Designing a minibinder against LolB

The target is the outer-membrane lipoprotein LolB from Thalassotalea euphylliae.

Target sequence: MNISASINIRKNPLLPVTSPSLTPAEPLAEPTVEGHSKQATHPNSTLKTHQHYWLLWLMLVTSAFLSGCAQLGGVGKPQHYDPNLDRTELLSTINNWQIKGQIAFIQPSKREKASIFWQHDESSQSLNLTTYLGINVMSLESVNGIHQLTIDGKDYQTRNLDQLIWQLTGLTFPSDALTYWVKAVPYSESDEINLSAENQLPATITSYYNNQQWHVQYSRYQEFQGVQLPTSILIKQQGLTIKLAIRQWQI

Starting binder sequence: MGELVQELQDAFDKYVDDPRRIDLIKELRKHAKEFMDSTSKKDEEKAYLKVKQDLKNLWDLVKENGFDDVPELKKGLQDIDNIVDTLAADDN

Nothing here is measured at the bench: every structure and every change in binding is a model's prediction.

The first candidate makes the substitutions S40→T and D90→Y in the binder. Predicted binding is diminished. Loop position 40 only brushes target R111 with either side chain. In the loop near the binder's end, D90 lies loosely against target K236 and K243, whereas tyrosine finds no lasting partner. Losing an acid near lysines may matter, though neither substitution is tested alone. The starting design remains the running best.

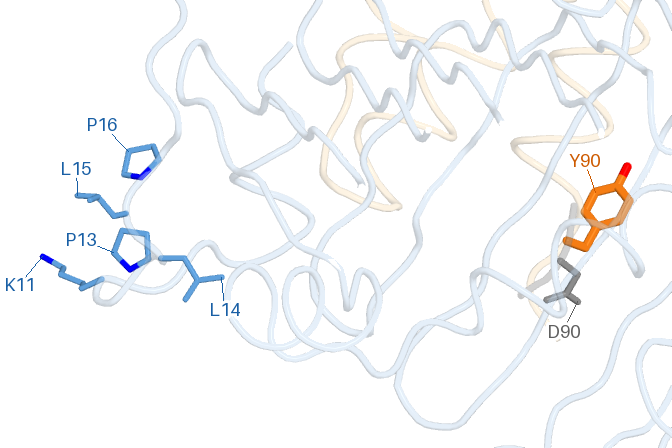
D90→Y near target P13, L14, L15 and P16, with the old side chain gray, the new one orange and target residues blue. These views use one predicted model apiece and draw its polar contacts as dashes; some don't hold up in repeat predictions, and the text doesn't count them.

The L87→F variant, modelled with the target, seems no different as a binder. From helix 4, L87 rests against Q102, I103, A104 and K243 on the target's strands. Phenylalanine keeps these, reaches K113 and adds backbone hydrogen bonds with R111 and K243. Binder M36 meanwhile leaves target Q102 and A114, so gains and losses may cancel. The substitution is not kept.

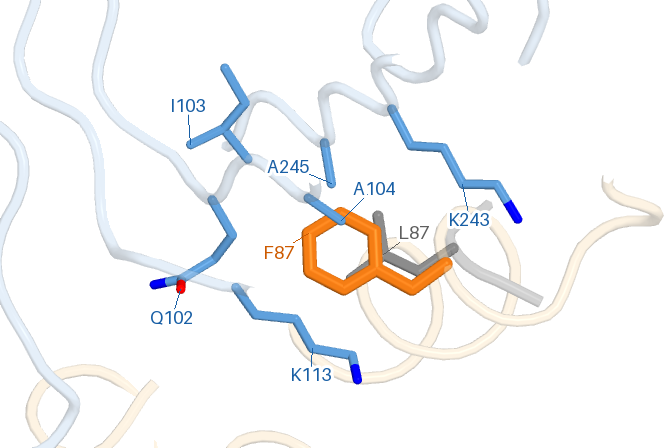
L87→F among target Q102, I103, A104, K113 and K243.

Introducing I83→V and L87→V is expected to lower binding sharply. Both shorten side chains on helix 4: position 83 loses target A245, and position 87 loses I103 and K243 while picking up K113. Binder A89 and D91 also let go of K243. Valines are probably too small to cover this patch, and the pair is dropped.

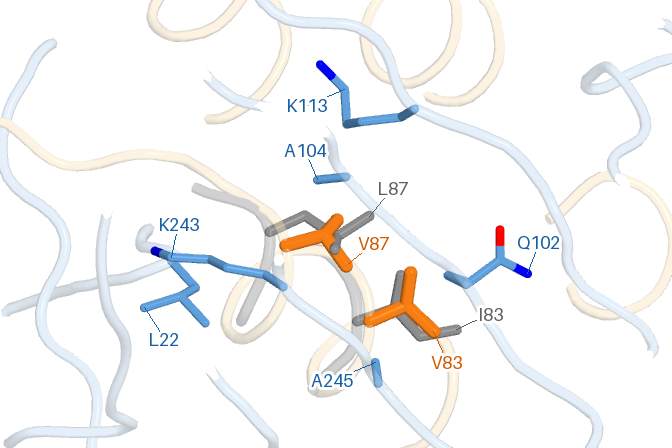
I83→V and L87→V beside target Q102, A104, K113 and A245, with the old binder overlaid on the new pose.

Next come Y48→E and K52→I in helix 3, and the predicted consequence is preserved binding. Neither original residue holds the target steadily. The new glutamate does not either, and the isoleucine merely grazes target I9 and K11. Contacts appear elsewhere with target I7, N8 and I9, but bring no evident benefit. The running best stands.

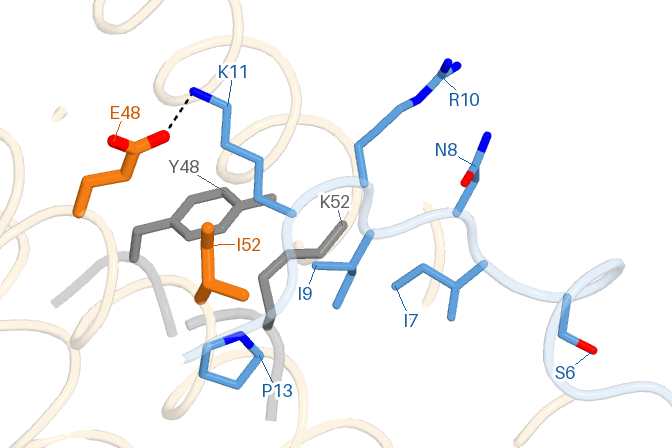
Y48→E and K52→I near target I7, N8, I9 and K11.

Between the running best and a variant with E7→Y and E44→I, the better predicted binder is the running best, by a wide margin. E7, in helix 1, forms a salt bridge with target R247, and E44, in helix 3, does so with R111 and K113. Tyrosine loses steady contact, and isoleucine only leans on R111. Removing charge pairs at separate sites plausibly explains the drop, though their shares are unknown.

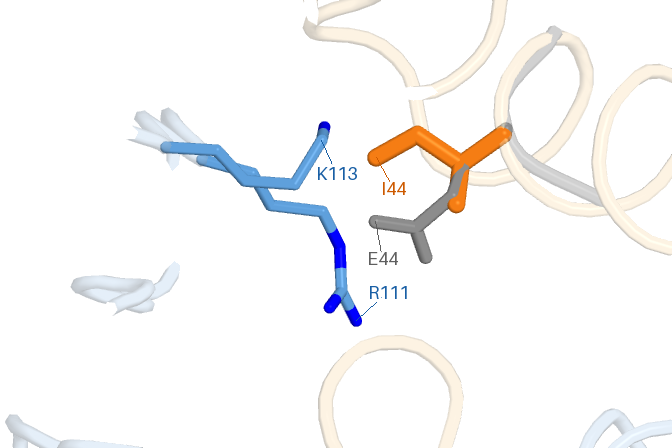
E44→I beside target R111 and K113, with the old binder overlaid on the new pose.

By the model's reckoning, the A88→L variant is a weaker binder than the running best. Either side chain at this helix 4 position just skims target K243. With leucine, however, the binder repositions and D91 loses its salt bridges to target R111 and K243. The extra bulk may disturb the neighbouring tail, so alanine stays.

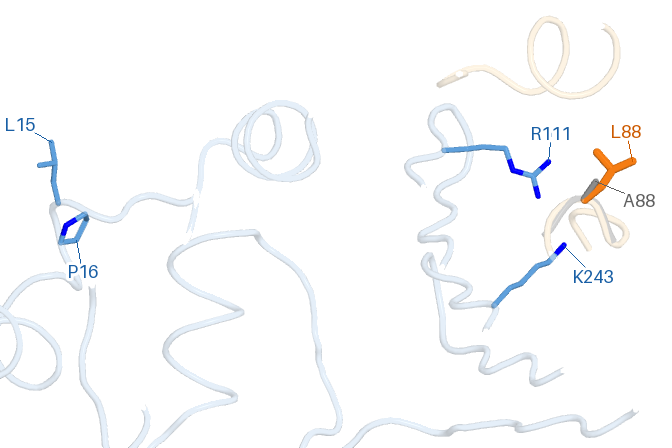
A88→L near target R111 and K243.

Here D68→E and L87→F are examined together. Modelled binding is enhanced. F87 again spreads over target Q102, I103, A104, K113 and K243, and binder D81 again gains a salt bridge to target R220. Loop position 68 stays clear of the target with either acid. Since L87→F alone was neutral, D68→E appears to tip the balance, although the contacts do not show how. Both substitutions enter the running best.

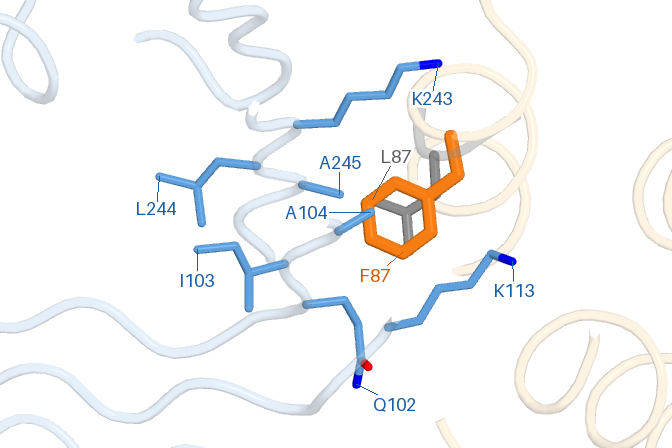
L87→F against target Q102, I103, A104, K113 and K243.

The variant with E44→R and D91→N looks, in the model, about as strong a binder as the running best. This is surprising, because both acids lose their salt bridges: R44 sits near the like charge of target R111, and N91 has no stable partner. The binder adopts a different pose, so this may reflect another way of docking rather than dispensable acids. Neither substitution is kept.

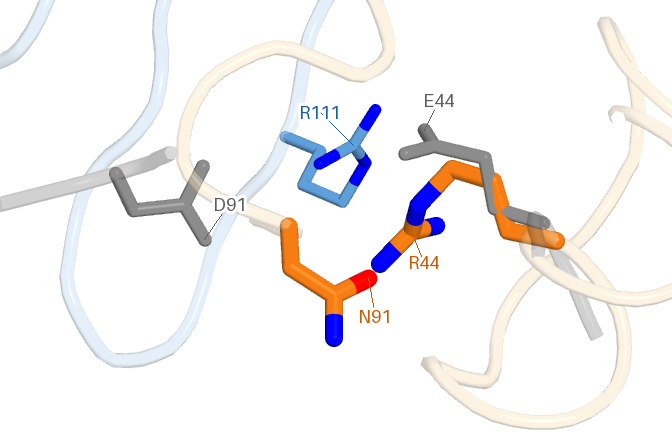
E44→R and D91→N with target R111, the old binder overlaid on the new pose.

Introducing F87→W and D91→R should, by prediction, lower binding greatly. Tryptophan retains the phenylalanine's packing and adds target A245, but loses the backbone hydrogen bond with R111. Arginine at 91 gives up the salt bridges to target R111 and K243, and binder A89 loses its hydrogen bond to K243. An oversized ring or a positive charge near basic residues could be responsible. Both are discarded.

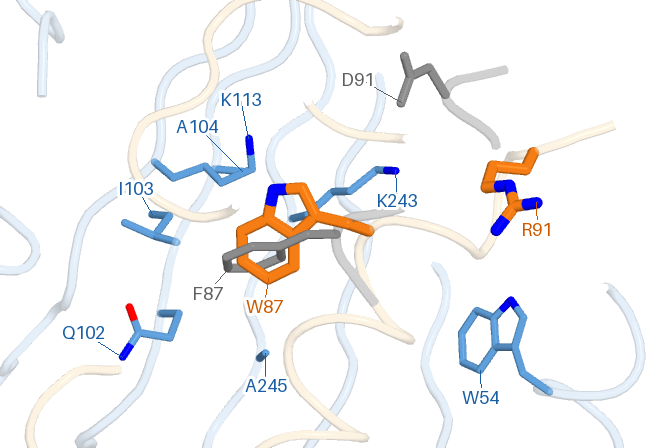
F87→W and D91→R with target Q102, A104, K113, K243 and A245, the old binder overlaid on the new pose.

For E44→W with N82→L, the computed consequence is weakened binding. W44 hardly reaches target R111, and the glutamate's salt bridges are gone. On helix 4, leucine spreads across target R220, T231, S232 and A245 but cannot make the asparagine's hydrogen bond to the T231 backbone. Binder F35 and S38 also lose hydrogen bonds to target K113. Added nonpolar contact apparently fails to repay the polar losses, and the running best is unchanged.

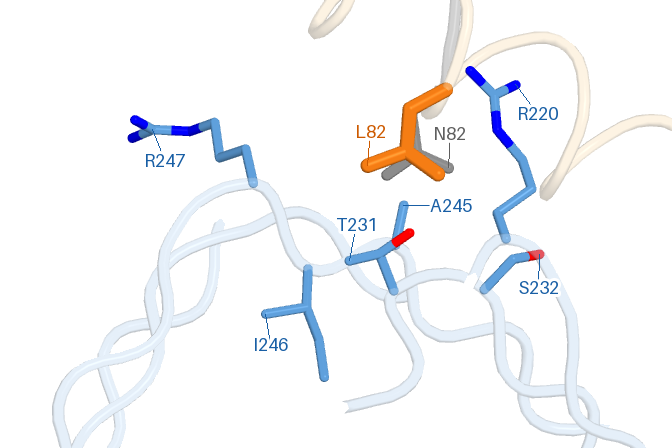
N82→L among target R220, T231, S232 and A245, with the old binder overlaid on the new pose.

Comparing the running best with a variant carrying K41→R and D90→P, the model favors the variant. Position 41, in helix 3, still lies against target R111 despite their like charges, and arginine also approaches K243. P90 trades a faint contact with target K236 for packing against L15. Proline may also stiffen the tail, which tyrosine would not, but its contribution cannot be separated from the arginine's. Both are carried forward.

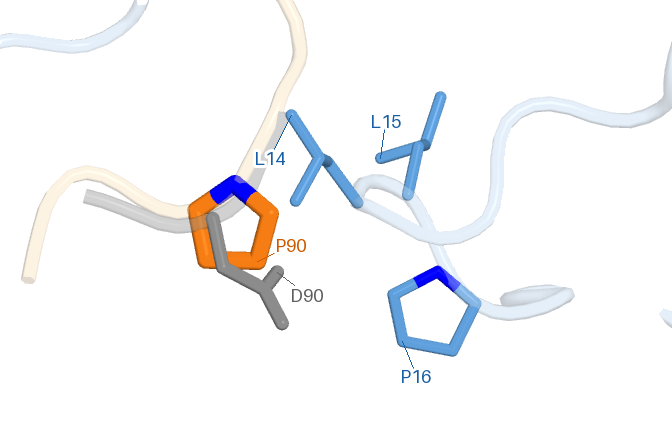
D90→P beside target L14, L15 and P16, with the old binder overlaid on the new pose.

With R41→V and D79→W, the model reckons the binder much weaker than the running best. V41 still touches target R111 and removes a like-charge pairing. On helix 4, W79 lies against target R247 but cannot form the aspartate's salt bridge, and binder K75 loses its hydrogen bond to the R247 backbone. A bulky ring may fit poorly here, although the valine could share the blame. Neither is retained.

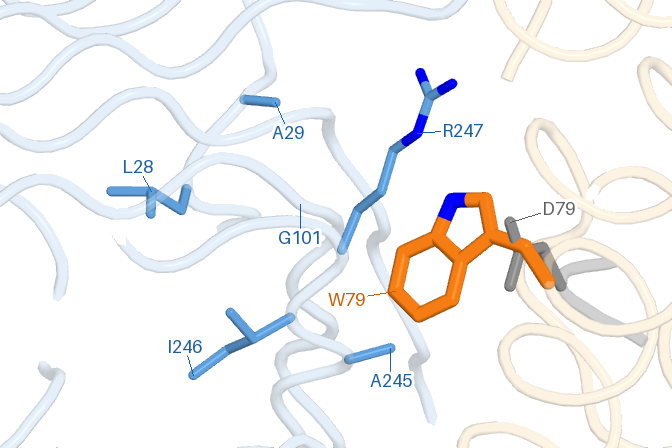
D79→W near target A245, I246 and R247.

The next candidate examines L4→A alone. Predicted binding is enhanced. In helix 1, leucine presses against target R247, while alanine scarcely reaches it. The binder settles differently, and its N92 gains a backbone hydrogen bond with target K236. D79 loses its salt bridge to R247, so that bridge seems dispensable. Less bulk may allow a better overall fit, and this variant becomes the running best.

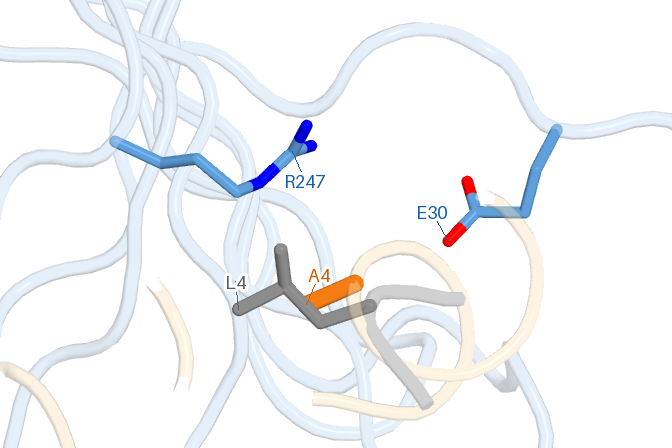
L4→A near target E30 and R247.

The variant with K33→E and E45→I seems to bind no differently in the model. Position 33, in helix 2, rests on target Y132 with either charge, and position 45, in helix 3, stays off the target. Binder M1 and M36 slip away from Y132 without apparent cost. The running best is retained.

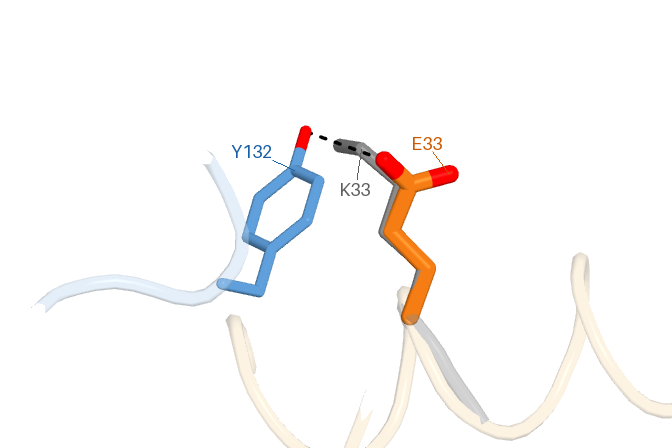
K33→E beside target Y132, with the old binder overlaid on the new pose.

The best design overall carries L4→A, K41→R, D68→E, L87→F and D90→P. It is predicted to bind far better than the starting design, with a confidently modelled interface.

Final binder sequence: MGEAVQELQDAFDKYVDDPRRIDLIKELRKHAKEFMDSTSRKDEEKAYLKVKQDLKNLWDLVKENGFEDVPELKKGLQDIDNIVDTFAAPDN

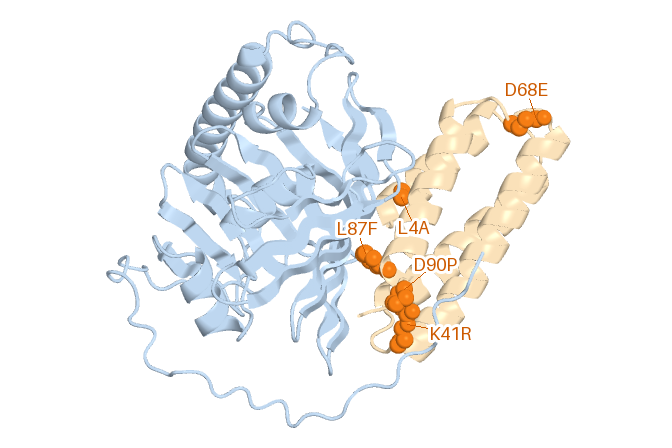
The final complex, with the target pale blue, the binder pale orange and the substituted side chains as orange spheres.

The predictions favor a binder that lays helix 4 across the target's strands, with I83 against Q102 and A245, and F87 over Q102, I103, A104, K113 and K243. Leucine or phenylalanine suits position 87, whereas valine and tryptophan appear only in much weaker pairs. Around this patch the target is basic, and the binder answers with acids: E3 and E7 for R247, E44 for R111 and K113, D81 and D85 for R220, and D91 for R111 and K243. Polar S38, N82 and T86 add hydrogen bonds to target K113, T231 and S232.

The model also prefers alanine at binder positions 4 and 88, and accepts R41 with P90 and E68 with F87 as improving pairs. It argues against shrinking the hydrophobic side chains at 83 and 87 together, and against swapping interface acids for bulky hydrophobic residues, although that evidence comes from paired substitutions.